# Design review of a nanobody against CsgH

Target, the curli-like amyloid fiber formation chaperone CsgH from Desulfocurvibacter africanus: MQGKLVSTTRDGLLHVQAVCVSKLQGRVSYELQVCKRGAGGVASSRQAGAKLALVGETPLADLRLSVGSKDVLSVVLRLRMDGHVASAELIHP

Starting nanobody (VHH): QVQLVESGGGLVQAGGSLRLSCAASGSTISGDDMGWYRQAPGKQRELVAAISDTGQTYYADSVKGRFTLSRDNAKNTVYLQMNSLKPEDTAVYYCNVFGAGEYWGQGTQVTVSS

A model of the two together, with the target as the first chain:
Amino acid sequence: MQGKLVSTTRDGLLHVQAVCVSKLQGRVSYELQVCKRGAGGVASSRQAGAKLALVGETPLADLRLSVGSKDVLSVVLRLRMDGHVASAELIHP
Amino acid sequence: QVQLVESGGGLVQAGGSLRLSCAASGSTISGDDMGWYRQAPGKQRELVAAISDTGQTYYADSVKGRFTLSRDNAKNTVYLQMNSLKPEDTAVYYCNVFGAGEYWGQGTQVTVSS
Repeated sequence: MQGKLVSTTRDGLLHVQAVCVSKLQGRVSYELQVCKRGAGGVASSRQAGAKLALVGETPLADLRLSVGSKDVLSVVLRLRMDGHVASAELIHP
Repeated sequence: QVQLVESGGGLVQAGGSLRLSCAASGSTISGDDMGWYRQAPGKQRELVAAISDTGQTYYADSVKGRFTLSRDNAKNTVYLQMNSLKPEDTAVYYCNVFGAGEYWGQGTQVTVSS
């Protein structure tokens, strides 16, 4: 089991998709931690959930994050399925 | 918040069938992934079947081919059809929404006699 974070920039927003990649089906729980550092200071948020993971890719969450030219943003994804853990990180830019 | 009520359990002979129902109230469950779990005395609760918001299903190996999970969104209800029951299927059965945490209902007892 692996976590994956995919990002694109569209209309001044950073779109981040969190994905579970698995060889087995099962319940996957996840946590996303977002931290943004910029001219206005530091902001952070956390969300959590669970999905039925399928063989292959399963979308977990889709984030739309405002980002300015001087912002640094990190997204950390943590996954758990049947005692196995995985993580992924994305740093923007 | 969503409230879930399990029903349909009972005493059945091995080889028999039961249909469990999970009725939801307080919120619509059509957009949620859902699972059926079971817990036998002295054992940990285990996921036996799950259905995604798009209708894709998962079954544990111990029940695959014997159990069928379905969703009726108009009735806000999920069903577990259990066929070819075995004594090892004896447990309290629970349903839950994925991501709902540790809030469990009372469940429904299934007892399979040999």

All structures and outcomes here were computed, and none was measured. Residues are numbered sequentially along each chain, not by an antibody scheme.

The site comprised target strand residues R27, A48, G49, A50, K51 and L52, with loop residues Q25 and L54. It offered positive charges, hydrophobic leucines and a run of small residues.

In the starting nanobody, D33 in CDR1 and D53 in CDR2 formed salt bridges with target K51. The binder's A50, S52 and Y58, all in CDR2, gathered around target L52, while F98 in CDR3 lay against target R27, A50, K51 and L52.

## Trial 1: A50Y and F98V

Here A50Y and F98V sharply lowered predicted binding. Binder A50 and F98 had both rested against target L52, and the variant could not be placed reliably. Tyrosine may have crowded that leucine, while valine offered much less surface than phenylalanine. The starting design remained the running best.

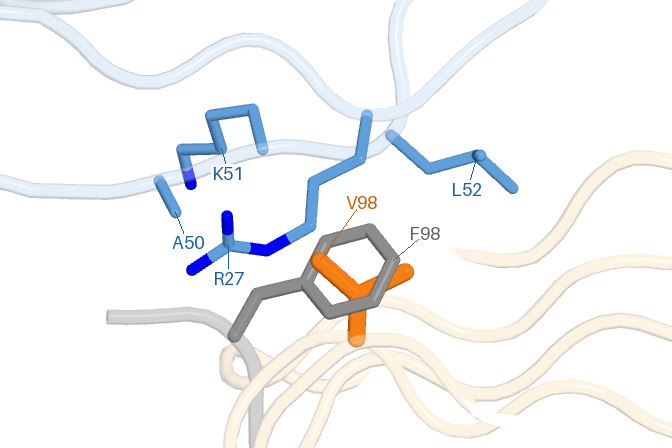
F98V beside target R27, A50, K51 and L52, with the old side chain gray, the new one orange and target residues blue. Throughout, dashed lines are the polar contacts of just the one model drawn; the text counts only contacts that most of the models share.

## Trial 2: S52D, Q56R and G99Q

The S52D, Q56R and G99Q variant was predicted to bind more strongly and became the running best. In CDR2, D52 still met target L52 and R56 still met target L54, while Q99 in CDR3 only grazed the target. Binder F98 gained a backbone hydrogen bond to target R27, and binder T57 lost one to target Q25. This suggested a small shift in seating that could not be assigned to any one mutation.

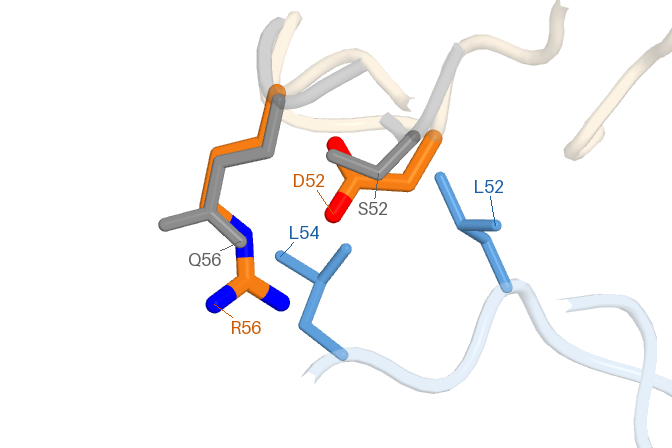
Q56R and S52D with target L52 and L54.

## Trial 3: D33I, D52H and F98M

Following D33I, D52H and F98M, the modelled complex was far less stable, with no dependable pose. Binder D33 had paired with target K51 and hydrogen-bonded to the backbone of target L52, and an isoleucine side chain can do neither. Histidine also added bulk beside that leucine, and methionine replaced a flat ring with a flexible chain.

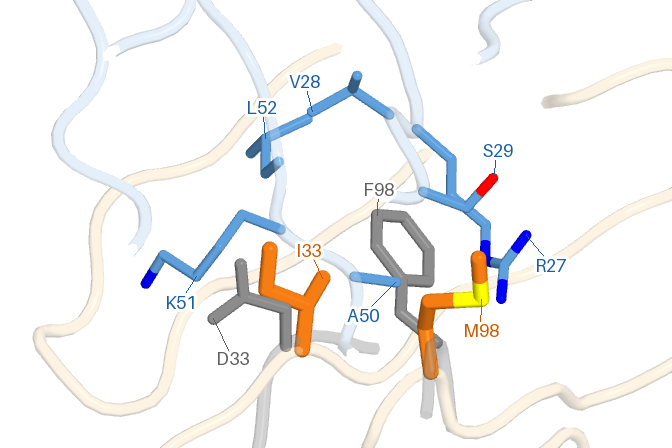
F98M and D33I laid onto the earlier pose, near target R27, A50, K51 and L52.

## Trial 4: R56Y and F98Q

R56Y with F98Q was computed to be strongly unfavorable. Binder R56 had leaned on target L54, and F98 had covered the middle of the site. The variant's placement was uncertain, but polar glutamine was plausibly a poor substitute for the ring's broad nonpolar face.

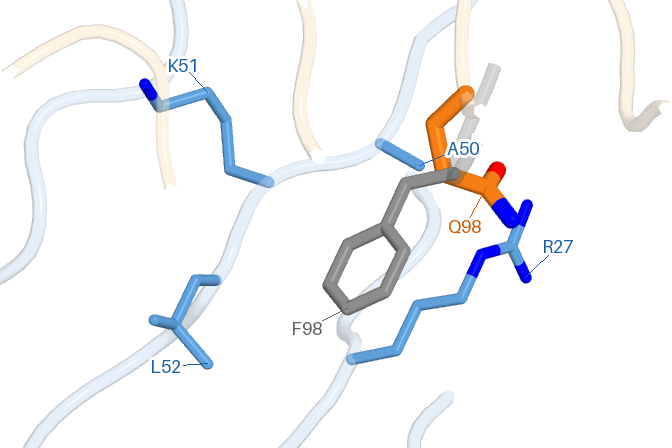
F98Q overlaid on the earlier pose, with target R27, A50, K51 and L52.

## Trial 5: R56L, T57Q and F98W

Here R56L, T57Q and F98W greatly reduced predicted binding and left no trustworthy pose. Binder R56 had contacted target L54, while its CDR2 neighbor T57 had only brushed the target leucines. Tryptophan kept position 98 aromatic but may have been too large for the space between target R27 and L52. The CDR2 mutations could also have been responsible.

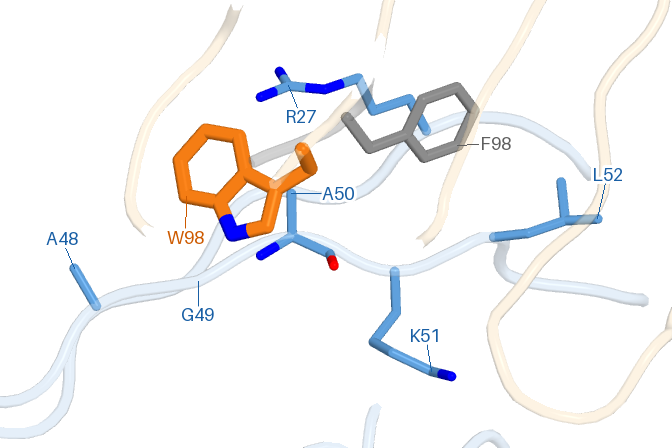
F98W placed on the earlier pose, with target R27 and A48 through L52.

## Trial 6: R56H and F98N

The R56H and F98N variant was expected to bind far less strongly, and its orientation was unresolved. Both side chains became shorter. Histidine may not have reached target L54 as arginine had, and small, polar asparagine was unlikely to reproduce the ring's packing against target R27, A50, K51 and L52.

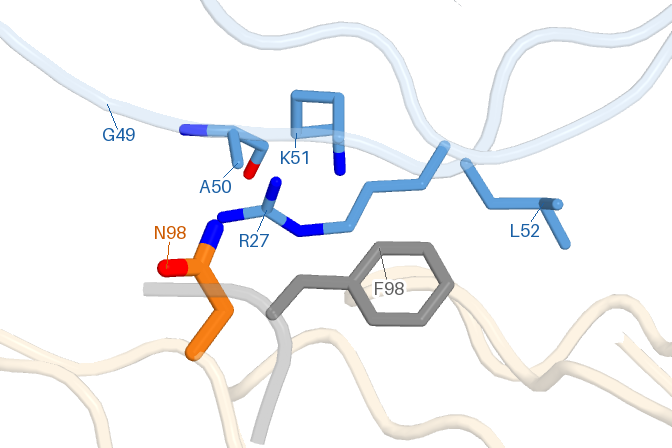
F98N superimposed on the earlier pose, with target R27 and G49 through L52.

## Trial 7: I51Q and D52F

Following I51Q and D52F in CDR2, the predicted complex was much less stable and had no reliable geometry. Binder D52 had sat against target L52, where a phenyl ring may not have fitted. Binder I51 had hardly reached that leucine, so any cost of glutamine may have come from disturbing the nanobody's own packing.

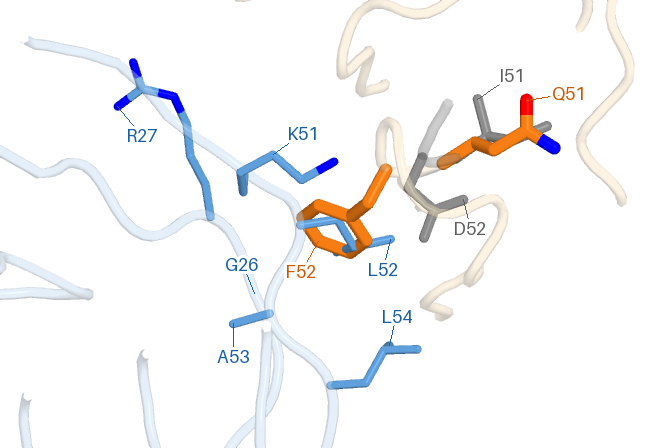
D52F and I51Q laid onto the earlier pose, near target R27, K51, L52 and L54.

## Trial 8: D52T, D53S and Q99A

Together, D52T, D53S and Q99A were predicted to be highly unfavorable. Binder D52 had touched target L52, D53 had formed a salt bridge with target K51, and Q99 had been peripheral. No convincing pose emerged. Removing negative charge near the lysine was a plausible cause, though the mutations were not separated.

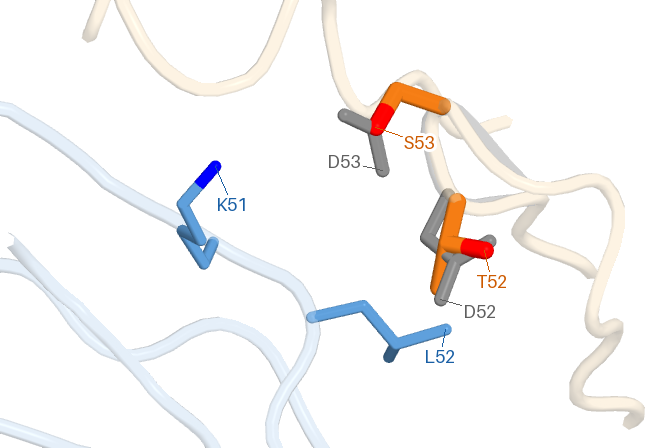
D52T and D53S beside target K51 and L52.

## Trial 9: A50R, F98Y and Q99R

Here A50R, F98Y and Q99R lowered computed binding steeply, leaving the interface undefined. Binder A50 had packed against target L52, and Q99 had skimmed target R27, so the arginines brought bulk and positive charge toward an already basic site. Tyrosine added only a hydroxyl to the central ring, and its own effect could not be judged in this company.

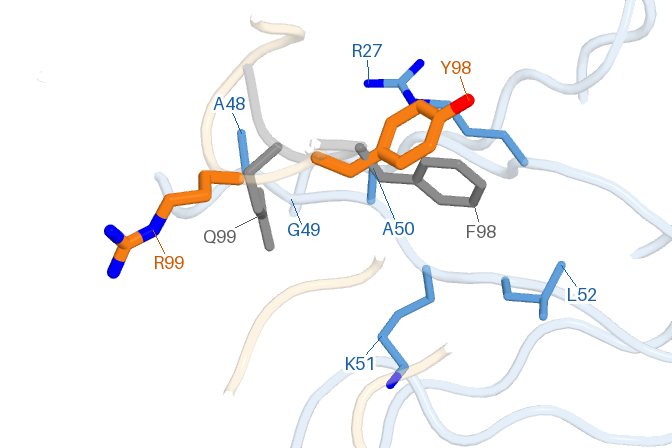
F98Y and Q99R overlaid on the earlier pose, with target R27 and A48 through L52.

## Trial 10: D33E, D53L and T57S

The D33E, D53L and T57S variant was predicted to bind much more weakly and could not be positioned with confidence. Both aspartates had been paired with target K51, whereas binder T57 had made little contact. Leucine removed a charge, and the longer glutamate may have misaligned the other with the lysine and the target L52 backbone.

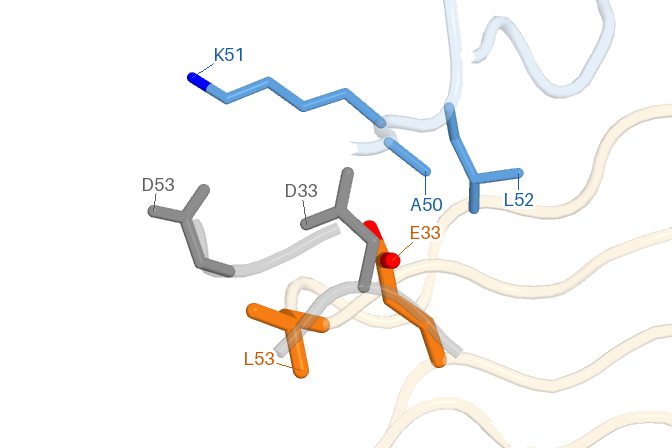
D33E and D53L with target A50, K51 and L52.

## Trial 11: Y58M and G101R

Following Y58M and G101R, the modelled complex was more stable, and both mutations entered the running best. Methionine, flexible and nonpolar, preserved the tyrosine's packing against target Q25 and L52. In CDR3, R101 made no lasting contact where glycine had grazed target R27.

The surrounding loop changed more. The backbone hydrogen bond to target R27 passed from binder F98 to Q99, binder A100 settled against target A48, and binder E102 packed against target R27. Replacing a flexible glycine may have favored this arrangement, but Y58M could also have contributed.

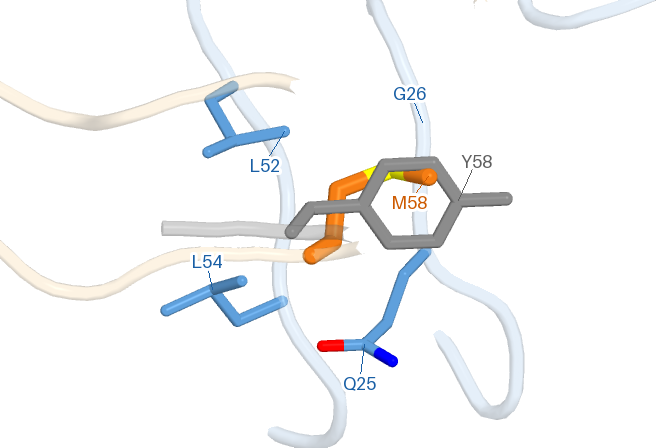
Y58M among target Q25, G26, L52 and L54.

## Trial 12: D33A, A50S and F98N

The combination of D33A, A50S and F98N was strongly unfavorable in the prediction, with no credible pose. It removed the carboxylate that had held target K51 and the L52 backbone, put a hydroxyl beside that leucine, and took away the central ring. Any of these could have mattered.

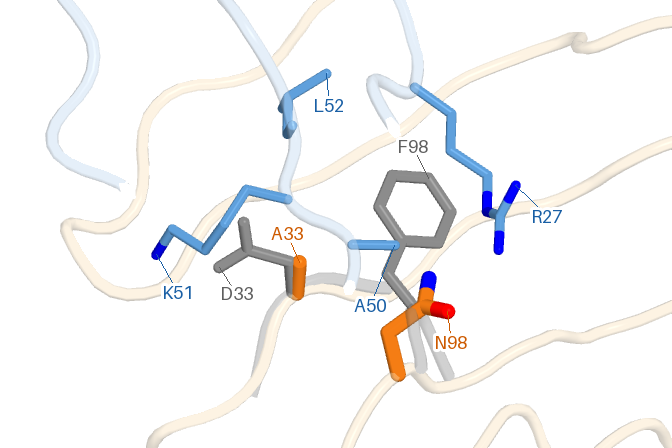
F98N and D33A placed on the earlier pose, with target R27, A50, K51 and L52.

## Trial 13: R56Y and E102W

Here R56Y and E102W greatly lowered expected binding, and the variant's position was uncertain. Binder R56 had lain against target L54, and E102 had formed a salt bridge with target R27. Bulky rings at these positions may have fitted poorly, or the lost charges may have been needed.

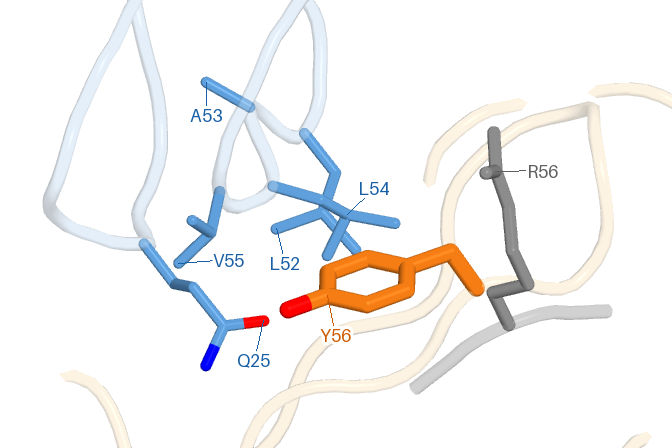
R56Y superimposed on the earlier pose, near target Q25, L52 and L54.

## Trial 14: D32Y and D52T

The D32Y and D52T variant was predicted to bind more strongly and became the running best. Position 32 in CDR1 had no steady target contact before or after, T52 met target L52 as aspartate had, and binder framework residue L47 lost its contact with target G26. These contacts did not explain the gain, although threonine's methyl group may have suited the leucine. D52T had also appeared in trial 8, so that loss more likely reflected its companion mutations or the earlier background.

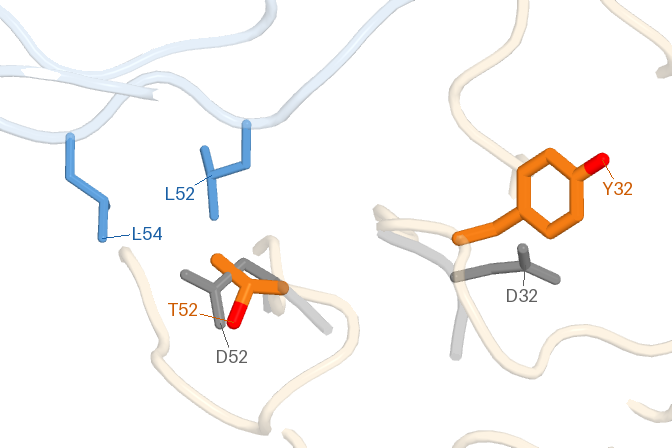
D52T and D32Y, shown with target L52 and L54.

## Trial 15: G31N and E102S

Following G31N and E102S, the computed complex was about equally stable, and neither mutation was kept. Position 31 in CDR1 made no persistent contact in either form. Binder S102 hydrogen-bonded to target R27 in place of glutamate's packing and salt bridge. The charge therefore seemed dispensable, which pointed toward tryptophan's bulk or R56Y as the problem in trial 13.

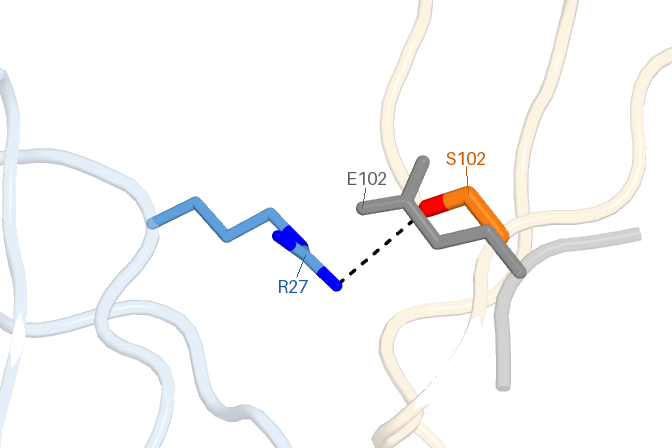
E102S beside target R27.

## Trial 16: D33N and F98V

D33N with F98V was predicted to be very unfavorable and gave no reliable pose. Asparagine kept aspartate's approximate shape but could not form its salt bridge with target K51. Valine probably also covered less of target R27, A50, K51 and L52, so the cost of the charge alone remained unknown.

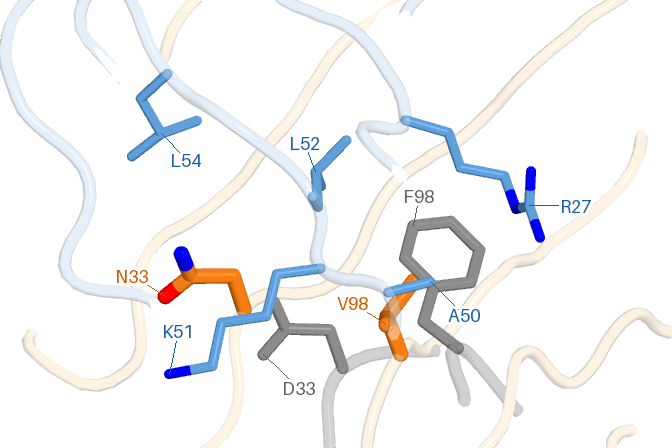
F98V and D33N with target R27, A50, K51, L52 and L54.

## Trial 17: D33S and F98V

Here D33S and F98V cut modelled binding severely, and no clear interface emerged. Serine was neutral and probably too short to replace aspartate's bonds to target K51 and the L52 backbone, while valine again removed the ring from the middle of the site.

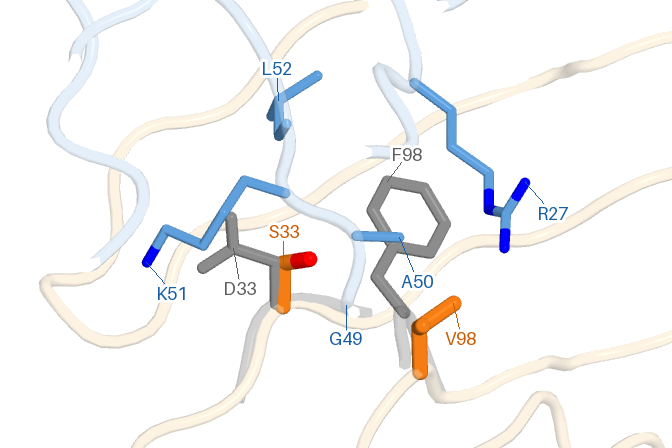
F98V and D33S laid onto the earlier pose, with target R27 and G49 through L52.

## Trial 18: A50S and A100I

The A50S and A100I variant was expected to bind far less strongly, and its placement was unresolved. Binder A50 had fitted against target L52, and binder A100 against target A48. Because D33 and F98 were intact, the loss suggested that at least one of these small contacts was sensitive, to polarity at position 50 or to bulk at position 100.

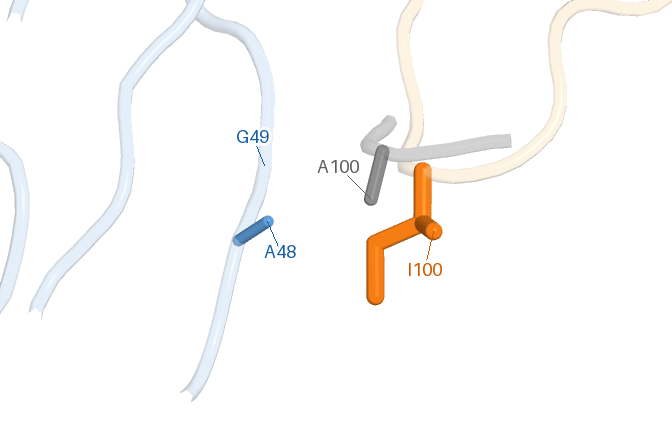
A100I next to target A48 and G49.

## Trial 19: D33E, N96T and Q99S

Following D33E, N96T and Q99S, the predicted complex was far less stable and lacked a dependable pose. In CDR3, N96 had only brushed target R27, and Q99 had made a backbone hydrogen bond to it that serine could in principle retain. As in trial 10, glutamate may have been too long for the contacts with target K51 and L52, though an altered CDR3 shape was also possible.

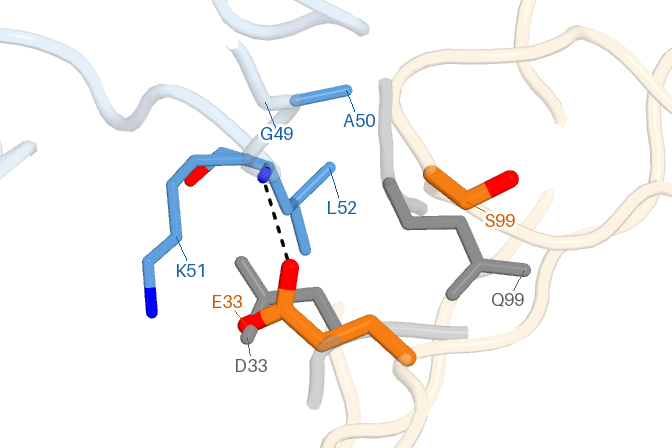
D33E and Q99S with target G49, A50, K51 and L52.

## The final design: D32Y, S52T, Q56R, Y58M, G99Q and G101R

The overall best came from trial 14 and included the gains of trials 2 and 11. It was predicted to bind far better than the start, with a confidently modelled interface.

Final sequence: QVQLVESGGGLVQAGGSLRLSCAASGSTISGYDMGWYRQAPGKQRELVAAITDTGRTMYADSVKGRFTLSRDNAKNTVYLQMNSLKPEDTAVYYCNVFQAREYWGQGTQVTVSS

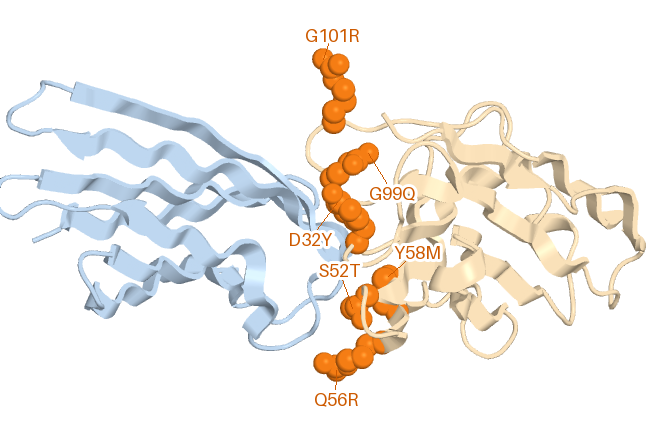
The final complex, with the target pale blue, the binder pale orange and side chains that differ from the start as orange spheres.

## What the predictions favored against CsgH

The predictions favored a short acid at binder position 33, engaging target K51 and the L52 backbone, and phenylalanine at 98, spanning target R27, A50, K51 and L52. Every variant that changed either fared far worse, although neither was mutated alone.

Around target L52, they favored alanine at binder position 50, a compact residue such as threonine at 52, and methionine at 58, with binder R56 against target L54. In CDR3, they favored a backbone hydrogen bond from position 99 to target R27, alanine at 100 against target A48, and a polar partner for target R27 at 102, where glutamate or serine served.

Beyond replacing D33 or F98, the changes to avoid were large side chains at binder positions 50, 52, 100 and 102, and serine at 50, all judged from combined mutations. Replacing binder D53 also accompanied large predicted losses, although its salt bridge was not among the final design's main contacts.